The starting design is a nanobody, aimed at the DNA-binding domain of a methylated-DNA-[protein]-cysteine S-methyltransferase family protein from Kordiimonadaceae. Both sequences are numbered straight along the chain, so the nanobody numbers don't follow an antibody scheme.

Target: MRVRPDVADRIYALVRHVQFGEVASYGMIASLLPGVTARMVGTAMSGAPQDVPWQRIINSGGKISDRDGADRQRLRLEEEGVSFSPSGRISWKQHGWAGPSDDWLASVGLEIPEYLAITQAWPGRR

Starting design: QVQLQESGGGLVQAGGSLRLSCAASGTIPNYRISGWYRQAPGKQREWVAGIFRSGITSYADFVKGRFTISRDNAKNTVFLQMNSLKPEDTAVYYCNREGPGEALEDSPWGKGTQVTVSS

Folding the sequences together gives this model.
């Protein structure tokens, strides 16, 4: 499965908003992009350009999925100050992504109530 | 911790105007969105208007063109100018704020201010 280049570019642009020390789930990214699924976000991360902080994208359970490169991803996140519990989970309250910039929201025409309804479903916010 | 106090409600005839105020005391560093909500008797609380820290605003469809949200950062106050009021706008109006990484329901609510619009 591959992601169309124009779709991948939209995913990468949004992922760049996830700041140092923050983490987002694949679903959080997908929720802000019409027609994009969490699976598409994951596929895009495996091919991400060097400037895209792919390490900051994890599953909704707050864990890094078992795969080659999982240890490297965890190390990079720990270098950013992200803490993992003994079960391998992060705290969404401590490290969860705050969301994209106000300018980004304005640029895509996402209204405040639509944005709030989306983000109320994010991990750690229900 | 932050404390929110709504004011400016009252009784007004249909077509009239009111200006609600939401004064904040204490500090919520890095709050992102301030909003107005309302709750009529027997109904769920519903979002009315919101303003980002950047100044970008948004409105529920049922108030577009009639209500304007604004703020005065020096006074830590958010306002709701309500024009062309209708009886269906009758409700208790609340303000709230959302910070990064916080759910809306974890943010403090004020006591609200009653708005009653007579026909």
């Amino acid at each position: 499965m591959r992601v169309r280049p124009d779709v991948a570019d939209r995913i990468y642009a949004l992922v760049r908003h996830v700041q140092f020390g923050e983490v987002a789930s694949y679903g959080m990214i997908a929720s802000l992009l019409p027609g994009v699924t969490a699976r598409m976000v994951g596929t895009a991360m495996s091919g991400a350009p060097q400037d895209v902080p792919w390490q900051r994208i994890i599953n909704s359970g707050g864990k890094i999925s078992d795969r080659d490169g999982a240890d490297r991803q965890r190390l990079r996140l720990e270098e950013e100050g992200v803490s993992f519990s003994p079960s391998g989970r992060i705290s969404w309250k401590q490290h969860g992504w705050a969301g994209p910039s106000d300018d980004w929201l304005a640029s895509v025409g996402l209204e405040i109530p639509e944005y709030l309804a989306i983000t109320q479903a994010w991990p750690g916010r229900r | 911790q932050v404390q929110l106090q709504e004011s400016g409600g009252g009784l007004v005839q249909a077509g009239g105007s009111l200006r609600l105020s939401c004064a904040a005391s204490g500090t919520i560093p890095n709050y992102r969105i301030s909003g107005w909500y309302r709750q009529a008797p027997g109904k769920q609380r519903e979002w009315v208007a919101g303003i980002f820290r950047s100044g970008i605003t948004s409105y529920a469809d049922f108030v577009k063109g009639r209500f304007t949200i604004s703020r005065d950062n020096a006074k830590n106050t958010v306002f709701l100018q309500m024009n062309s009021l209708k009886p269906e706008d009758t409700a208790v109006y609340y303000c709230n704020r959302e910070g990064p990484g916080e759910a809306l329901e974890d943010s403090p609510w004020g006591k609200g201010t009653q708005v009653t619009v007579s026909s």

Everything below, poses and outcomes alike, is computed rather than measured: plausible, but only a prediction.

In the starting pose, all three CDRs touch the target. In CDR1, the binder's R32 forms a salt bridge with the target's D102 and hydrogen bonds with Y115 and the backbone of A98 and P100, while I33 rests on I112, Y115 and L116. In CDR2, F52 covers D102, L105 and I112, S54 hydrogen-bonds to D102, I56 leans on D102, and S58 hydrogen-bonds to E111 while touching I112. CDR3 brings E98 to L116 and R125, P100 to A98, and A103 to R125. Framework residue W47 adds contact with I112 and P113. So the site is a greasy helical surface with acidic residues around it.

Each design below is compared with the baseline, meaning the best design so far.

### Design 1: F52L + S58D

With F52L + S58D applied, binding to the target is presumably reduced, so the starting design stays the baseline. Both edits are in CDR2. F52 lies over the target's D102, L105 and I112, and S58 hydrogen-bonds to E111. The model gives no trustworthy pose for the pair, so the new contacts are unknown. One likely problem is D58, which would put a negative charge where the baseline has a neutral serine beside the acidic E111. The two edits can't be separated here.

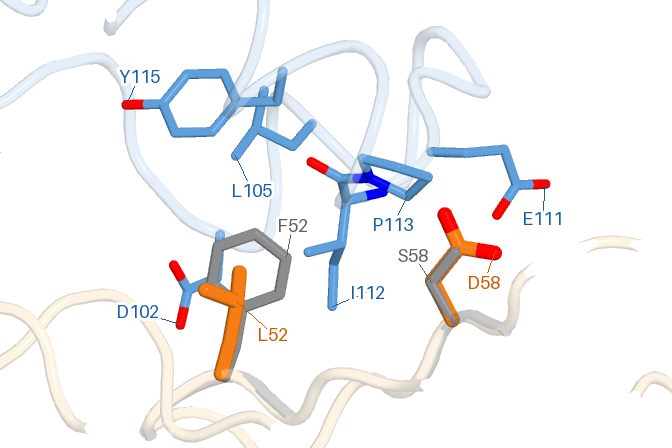
F52L + S58D, with the old side chains in gray, the new ones in orange and target residues in blue, including D102, L105, E111 and I112; the variant is laid onto the earlier design's pose. The close-ups each come from a single predicted structure, whose polar contacts are dashed; a bond that most other predictions lack is treated as absent in the text.

### Design 2: I56M + P100W

Note: with I56M + P100W in place, the binder plausibly binds the target worse. The baseline is unchanged. I56, in CDR2, leans on the target's D102, and P100, in CDR3, rests on A98. Methionine keeps position 56 greasy but makes it more flexible, while tryptophan is far bulkier than proline. That bulk may be hard to fit beside A98, but the pose is too uncertain to show it, and the drop can't be pinned on either edit.

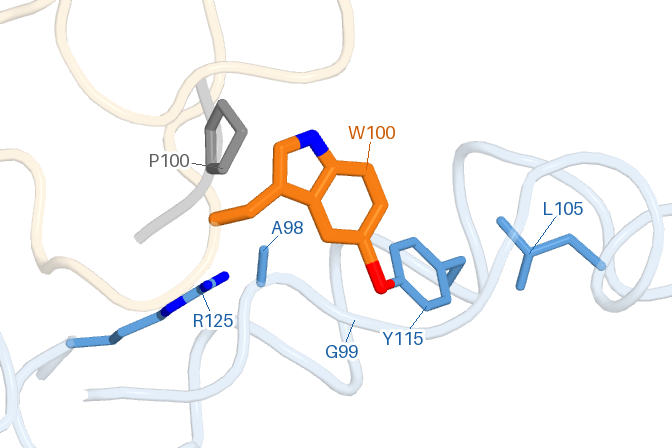
P100W in CDR3, near the target's A98, G99, L105, Y115 and R125.

### Design 3: S58M

Swap in S58M and the binder ends up, by prediction, a stronger binder, so M58 is carried forward. In the baseline, S58 hydrogen-bonds to the target's E111 and touches I112. M58 gives up the hydrogen bond and keeps the contact with I112. The likely reason is that a long, greasy side chain suits isoleucine better than a small polar one does. Elsewhere, the binder's A103 moves its contact from R125 to Q120.

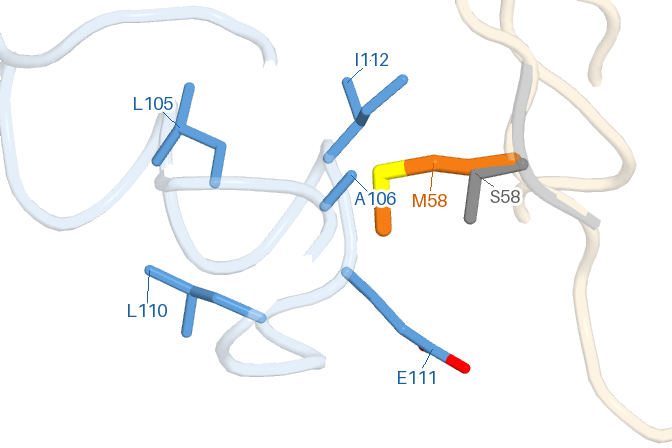
S58M in CDR2, near the target's L105, L110, E111 and I112, with the old binder laid onto the new pose.

### Design 4: I33M

Status of I33M: predicted affinity falls far below the baseline, which stays as it was. I33 is in CDR1, against the target's I112. Methionine is also hydrophobic, so loss of greasy character can't be the explanation. Its longer, more flexible chain may fit this spot poorly, but without a dependable pose for M33, that is only a guess.

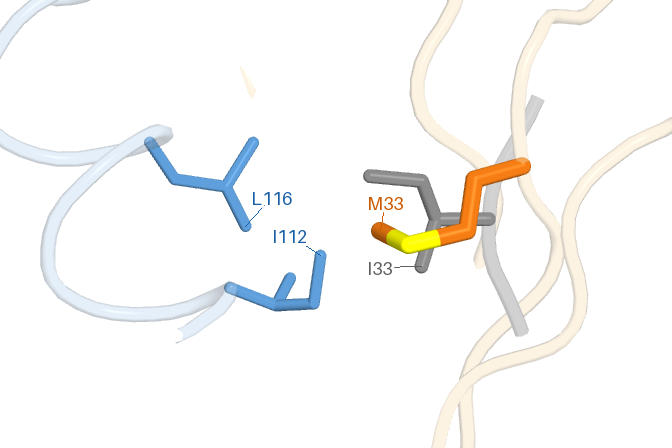
I33M in CDR1, near the target's I112 and L116.

### Design 5: G101N

G101N likely makes the binder neither tighter nor looser than the baseline, and it is not carried forward. G101, in CDR3, only grazes the target's R125. N101 does more on paper: it hydrogen-bonds to R125 and rests against it, and the backbone of the neighboring P100 also hydrogen-bonds to R125. The contacts don't explain why none of this shows up as predicted gain. R125 is charged and close to the end of the target chain, so holding it may simply be worth little.

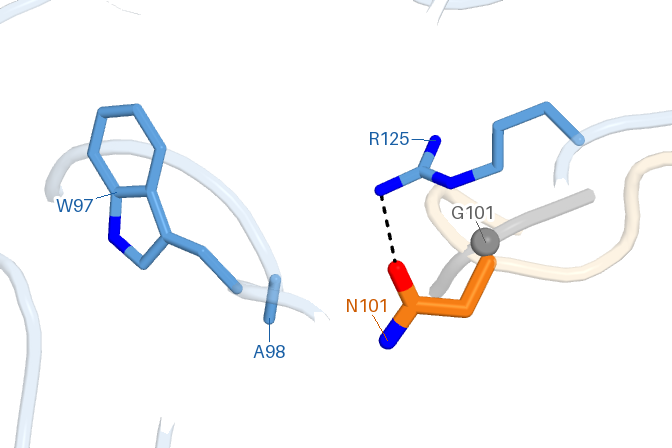
G101N in CDR3, near the target's W97, A98 and R125.

### Design 6: E98Q

Basically, E98Q pushes predicted binding upward, and Q98 joins the baseline. This CDR3 residue touches the target's L116 both before and after the edit. The salt bridge from E98 to R125 in the starting pose is not among the baseline's contacts at this point, so the edit gives up little that is visible. What changes is charge: a neutral glutamine probably sits more easily against a leucine than a charged glutamate does.

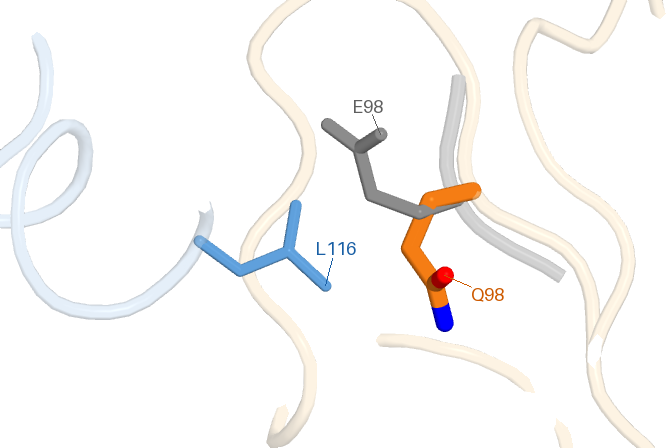
E98Q in CDR3, facing the target's L116.

### Design 7: F52T

With F52T applied, binding to the target is presumably reduced, and by a lot. F52 stays in the baseline, where it covers the target's D102, L105 and I112 from CDR2. Threonine is much smaller and partly polar, so it likely can't replace the greasy surface that phenylalanine offers L105 and I112. The model finds no reliable pose for this version.

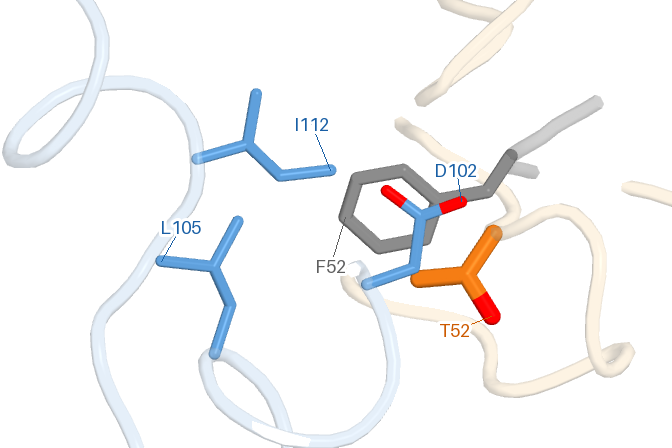
F52T in CDR2, near the target's D102, L105 and I112.

### Design 8: F52N

Here is the same position with a fully polar side chain: with F52N in place, the binder plausibly binds the target much worse. The baseline holds. Asparagine could in principle hydrogen-bond near D102, but it has little to offer L105 and I112, the greasy target residues that F52 covers. That mismatch is the likely reason for the drop, though again the pose is too unsure to read contacts from.

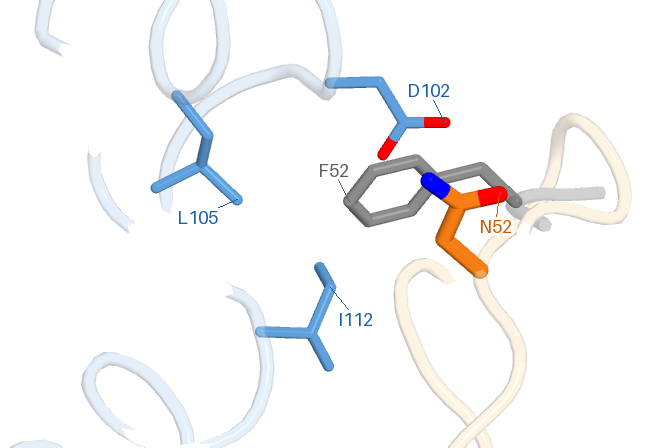
F52N in CDR2, near the target's D102, L105 and I112.

### Design 9: G101R + A103S

Swap in G101R + A103S and the binder ends up a stronger binder in the model, so both CDR3 edits are carried forward. Where G101 only grazed R125, R101 forms a salt bridge with the target's E22, hydrogen-bonds to the backbone of G96 and rests on A98, while its own backbone hydrogen-bonds to R125. S103 only grazes Q120 and R125, where A103 had sat against Q120. Nearby, E105 gains a hydrogen bond to Q120, and M58 now touches E111. A positive side chain reaching an acidic one is a natural reason for a gain, but the edits arrive together, so the credit stays shared.

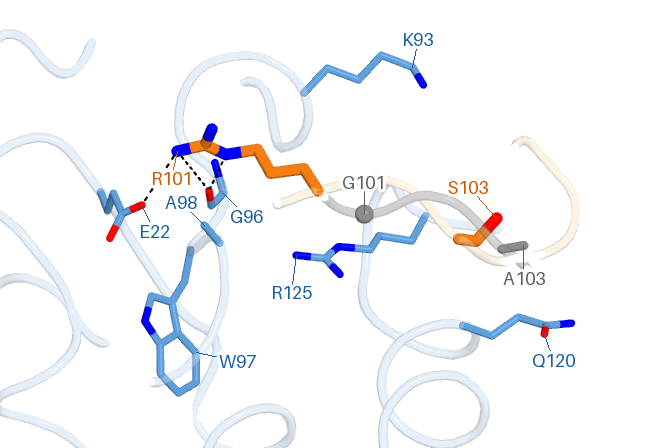
G101R + A103S in CDR3, near the target's E22, G96, A98, Q120 and R125.

### Design 10: R32K + S54N + P100T

Status of R32K + S54N + P100T: predicted affinity is far lower than the baseline's, and none of the three edits is kept. K32 holds its salt bridge with the target's D102 and its hydrogen bond to the backbone of P100, but loses the hydrogen bonds to Y115 and to the backbone of A98. N54 still engages D102 and adds a hydrogen bond to D103. T100 keeps its backbone hydrogen bond to R125. Lysine has fewer ways to hydrogen-bond than arginine, which may be part of the cost. Still, the surviving contacts don't account for so large a drop, and no single edit can be blamed.

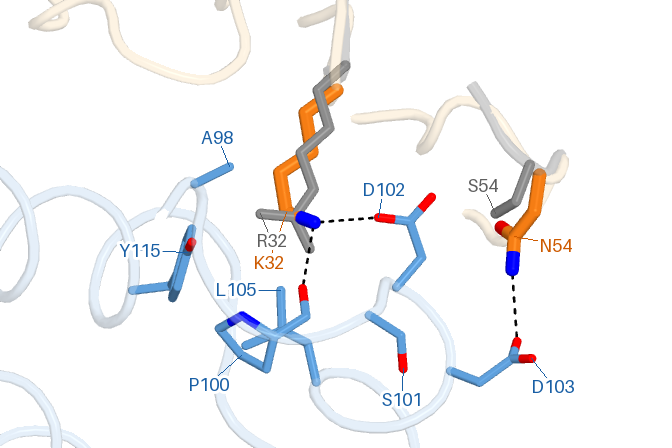
R32K and S54N, near the target's A98, P100, D102, D103 and Y115.

### Design 11: G50T

G50T likely makes the binder tighter than the baseline, and T50 is carried forward. G50 is at the start of CDR2 and only grazes the target's I112, while T50 rests properly against it. Threonine's methyl group gives that isoleucine something to touch, which glycine lacks, and this is the probable source of the gain. Further away, M58 loses its contact with E111, and R101 trades its backbone hydrogen bond with R125 for side-by-side contact.

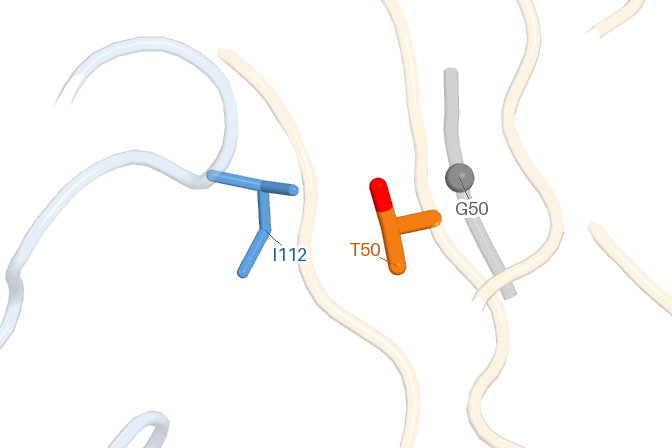
G50T in CDR2, facing the target's I112.

### Design 12: P29S

Basically, P29S pushes predicted binding nowhere, and the baseline keeps P29. This CDR1 residue has no steady contact with the target, and neither does the serine that replaces it. With nothing gained or lost at the interface, a flat result is what one would expect.

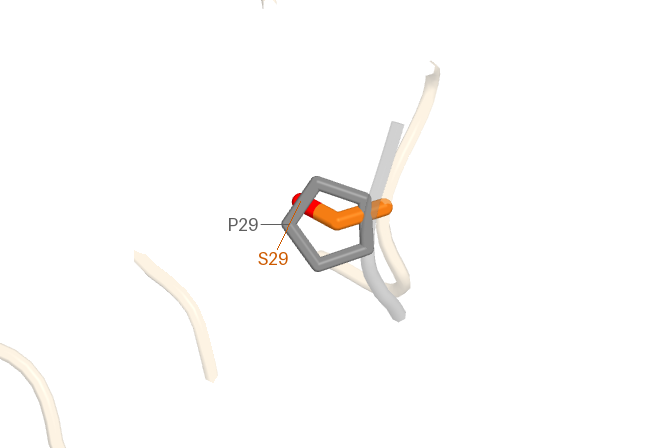
P29S in CDR1, with no target residue close enough to be drawn.

### Design 13: S54T + R101K

With S54T + R101K applied, binding to the target is presumably maintained, so the baseline stands. T54 keeps the hydrogen bond that S54 makes to the target's D102, as its hydroxyl group allows. K101 keeps the hydrogen bond to the backbone of G96 and the contact with A98 and R125, but loses the salt bridge with E22. That loss carries no visible predicted penalty, so the bridge may matter less than it looks, unless S54T is quietly making up for it.

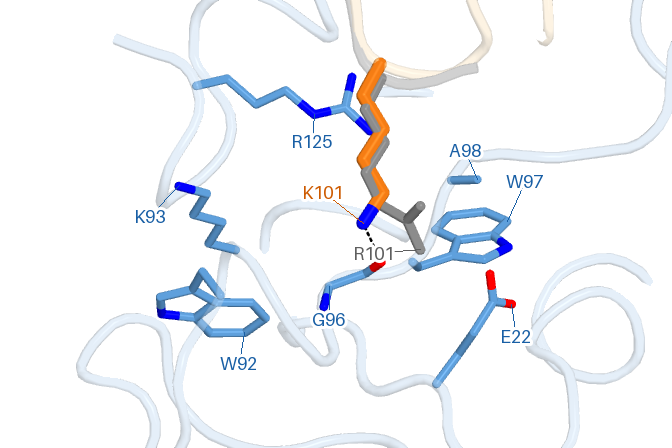
R101K in CDR3, near the target's E22, G96, A98 and R125.

### Design 14: P100I

Note: with P100I in place, the binder plausibly binds the target worse, and P100 stays. In the baseline, P100 only grazes the target's A98 and R125. I100 actually touches more, resting on A98 and making a backbone hydrogen bond to R125, but R101 loses its own place on A98. One reading is that the isoleucine crowds out its neighbor. Proline is also the more rigid residue, and a looser CDR3 could cost something too.

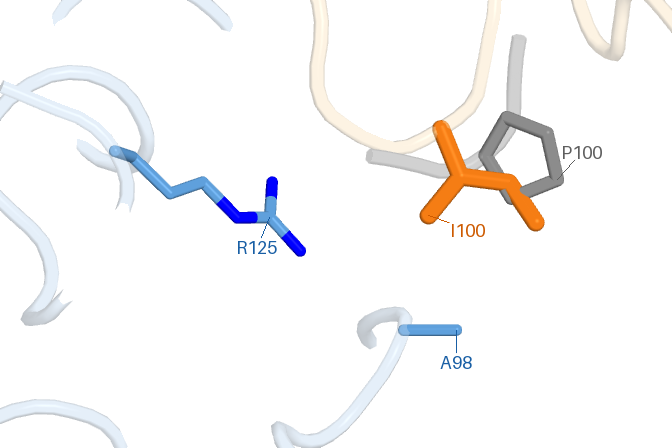
P100I in CDR3, near the target's A98 and R125.

### Design 15: F52K

Swap in F52K and the binder ends up, by prediction, a much weaker binder. The baseline keeps F52 on the target's D102, L105 and I112. A positive lysine might be expected to like the acidic D102, yet any such attraction evidently doesn't rescue the design. The likely cost is placing a charged group where L105 and I112 want a greasy one. No dependable pose comes out of the model here.

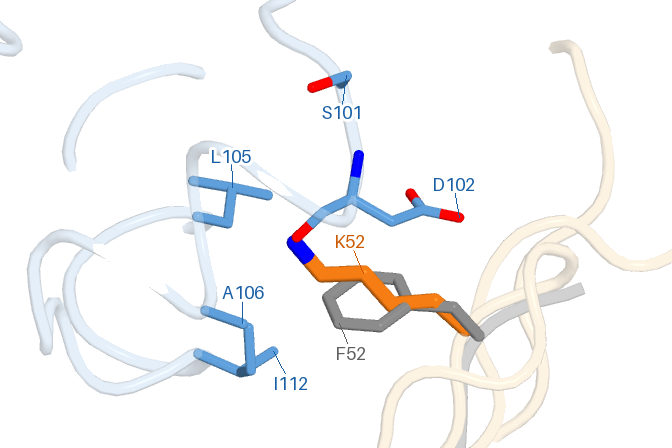
F52K in CDR2, near the target's D102, L105, A106 and I112, with the variant laid onto the earlier design's pose.

### Design 16: F52L + Q98I + E105D

Status of F52L + Q98I + E105D: predicted affinity improves over the baseline, and all three edits are carried forward. In CDR2, L52 still covers the target's D102 and L105 but lets go of I112. In CDR3, I98 stays on L116, and D105 only grazes Q120, which E105 had held with a hydrogen bond. Elsewhere, I33 gains contact with Y115 and S54 adds a backbone hydrogen bond to D102, while R101 no longer rests on R125. A greasy isoleucine against L116 is an easy match to rationalize, but the three edits come as a package and the contacts don't say which one helps.

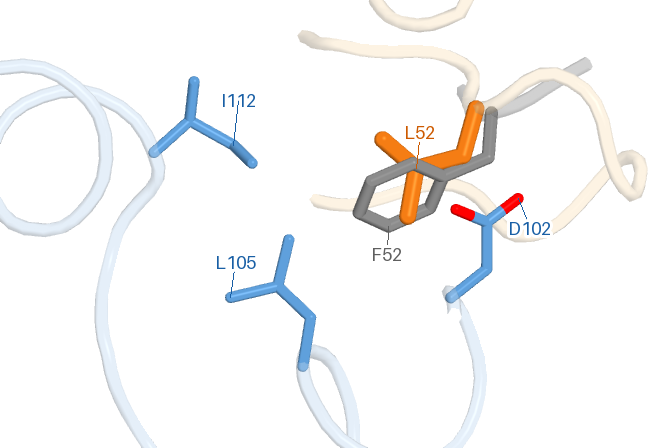
F52L in CDR2, near the target's D102, L105 and I112.

### Design 17: L52E + R53Q

L52E + R53Q likely makes the binder far looser than the baseline, which remains unchanged. L52 covers the target's D102 and L105, and R53 hydrogen-bonds to D102 through its backbone. A glutamate at 52 would put negative charge next to D102 and take a greasy side chain away from L105, so it is the natural suspect. R53Q changes alongside it, though, and the pose is too uncertain to settle the matter.

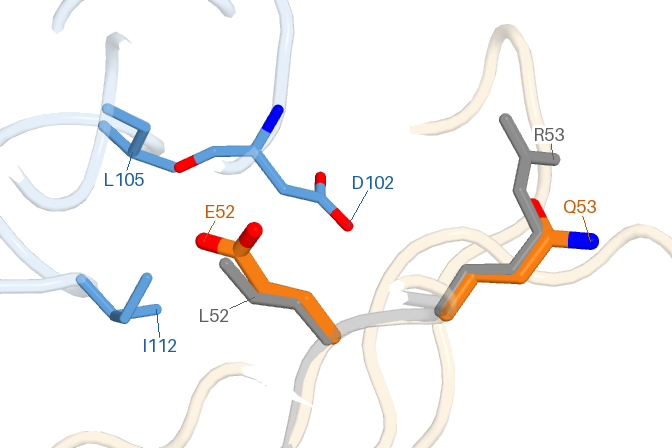
L52E + R53Q in CDR2, near the target's D102, L105 and I112, with the variant laid onto the earlier design's pose.

### Design 18: R101I

Basically, R101I pushes predicted binding nowhere, and R101 stays in the baseline. The arginine has a salt bridge with the target's E22, a hydrogen bond to the backbone of G96, contact with A98 and a backbone hydrogen bond to R125. I101 loses all the polar links but rests on both A98 and R125. Greasy contact with A98 probably makes up for the lost charge pairing.

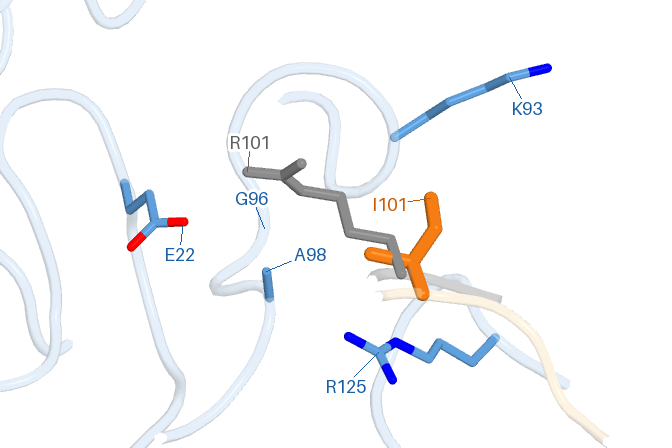
R101I in CDR3, near the target's E22, G96, A98 and R125.

### Where it ends up

The best design overall is design 16, predicted to bind far better than the starting one. It carries G50T, F52L, S58M, E98I, G101R, A103S and E105D.

Final design: QVQLQESGGGLVQAGGSLRLSCAASGTIPNYRISGWYRQAPGKQREWVATILRSGITMYADFVKGRFTISRDNAKNTVFLQMNSLKPEDTAVYYCNRIGPRESLDDSPWGKGTQVTVSS

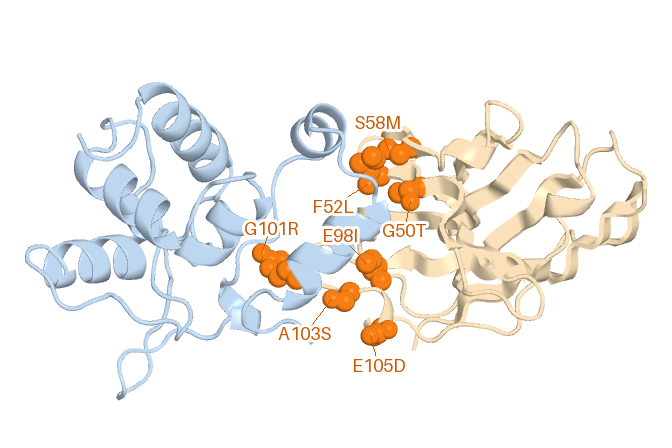
The whole final complex, with the target in pale blue, the binder in pale orange, and the side chains that differ from the start as orange spheres.

### What this target wants from a binder

The predictions favor a greasy CDR2 set over the target's L105 and I112. Position 52 is the clearest case: threonine, asparagine and lysine each cost a lot there on their own, and glutamate does too alongside R53Q. Phenylalanine works, and so does leucine in the final combination. Position 58 favors methionine over serine, and the paired S58D result hints that acid is unwelcome near E111. At position 50, threonine beats glycine, probably by touching I112.

In CDR1, keep I33, since even methionine is predicted to do badly there. R32 pairs with D102 and is worth keeping, although its only replacement, lysine, was tried in company. S54 also holds D102. Threonine appears tolerated there, while asparagine appears only in a losing trio.

In CDR3, position 98 faces L116 and favors a side chain without charge: glutamine improves on glutamate, and isoleucine fits within a winning set. Keep P100, as isoleucine is worse on its own, and tryptophan and threonine both sit in losing combinations. Position 101 is forgiving. Arginine arrives with a gain it shares with A103S, yet isoleucine does equally well and lysine seems to, so contact with A98 may count for more than the salt bridge to E22.

Above all, avoid polar or charged side chains over L105 and I112, and don't assume that an extra hydrogen bond to R125 will help.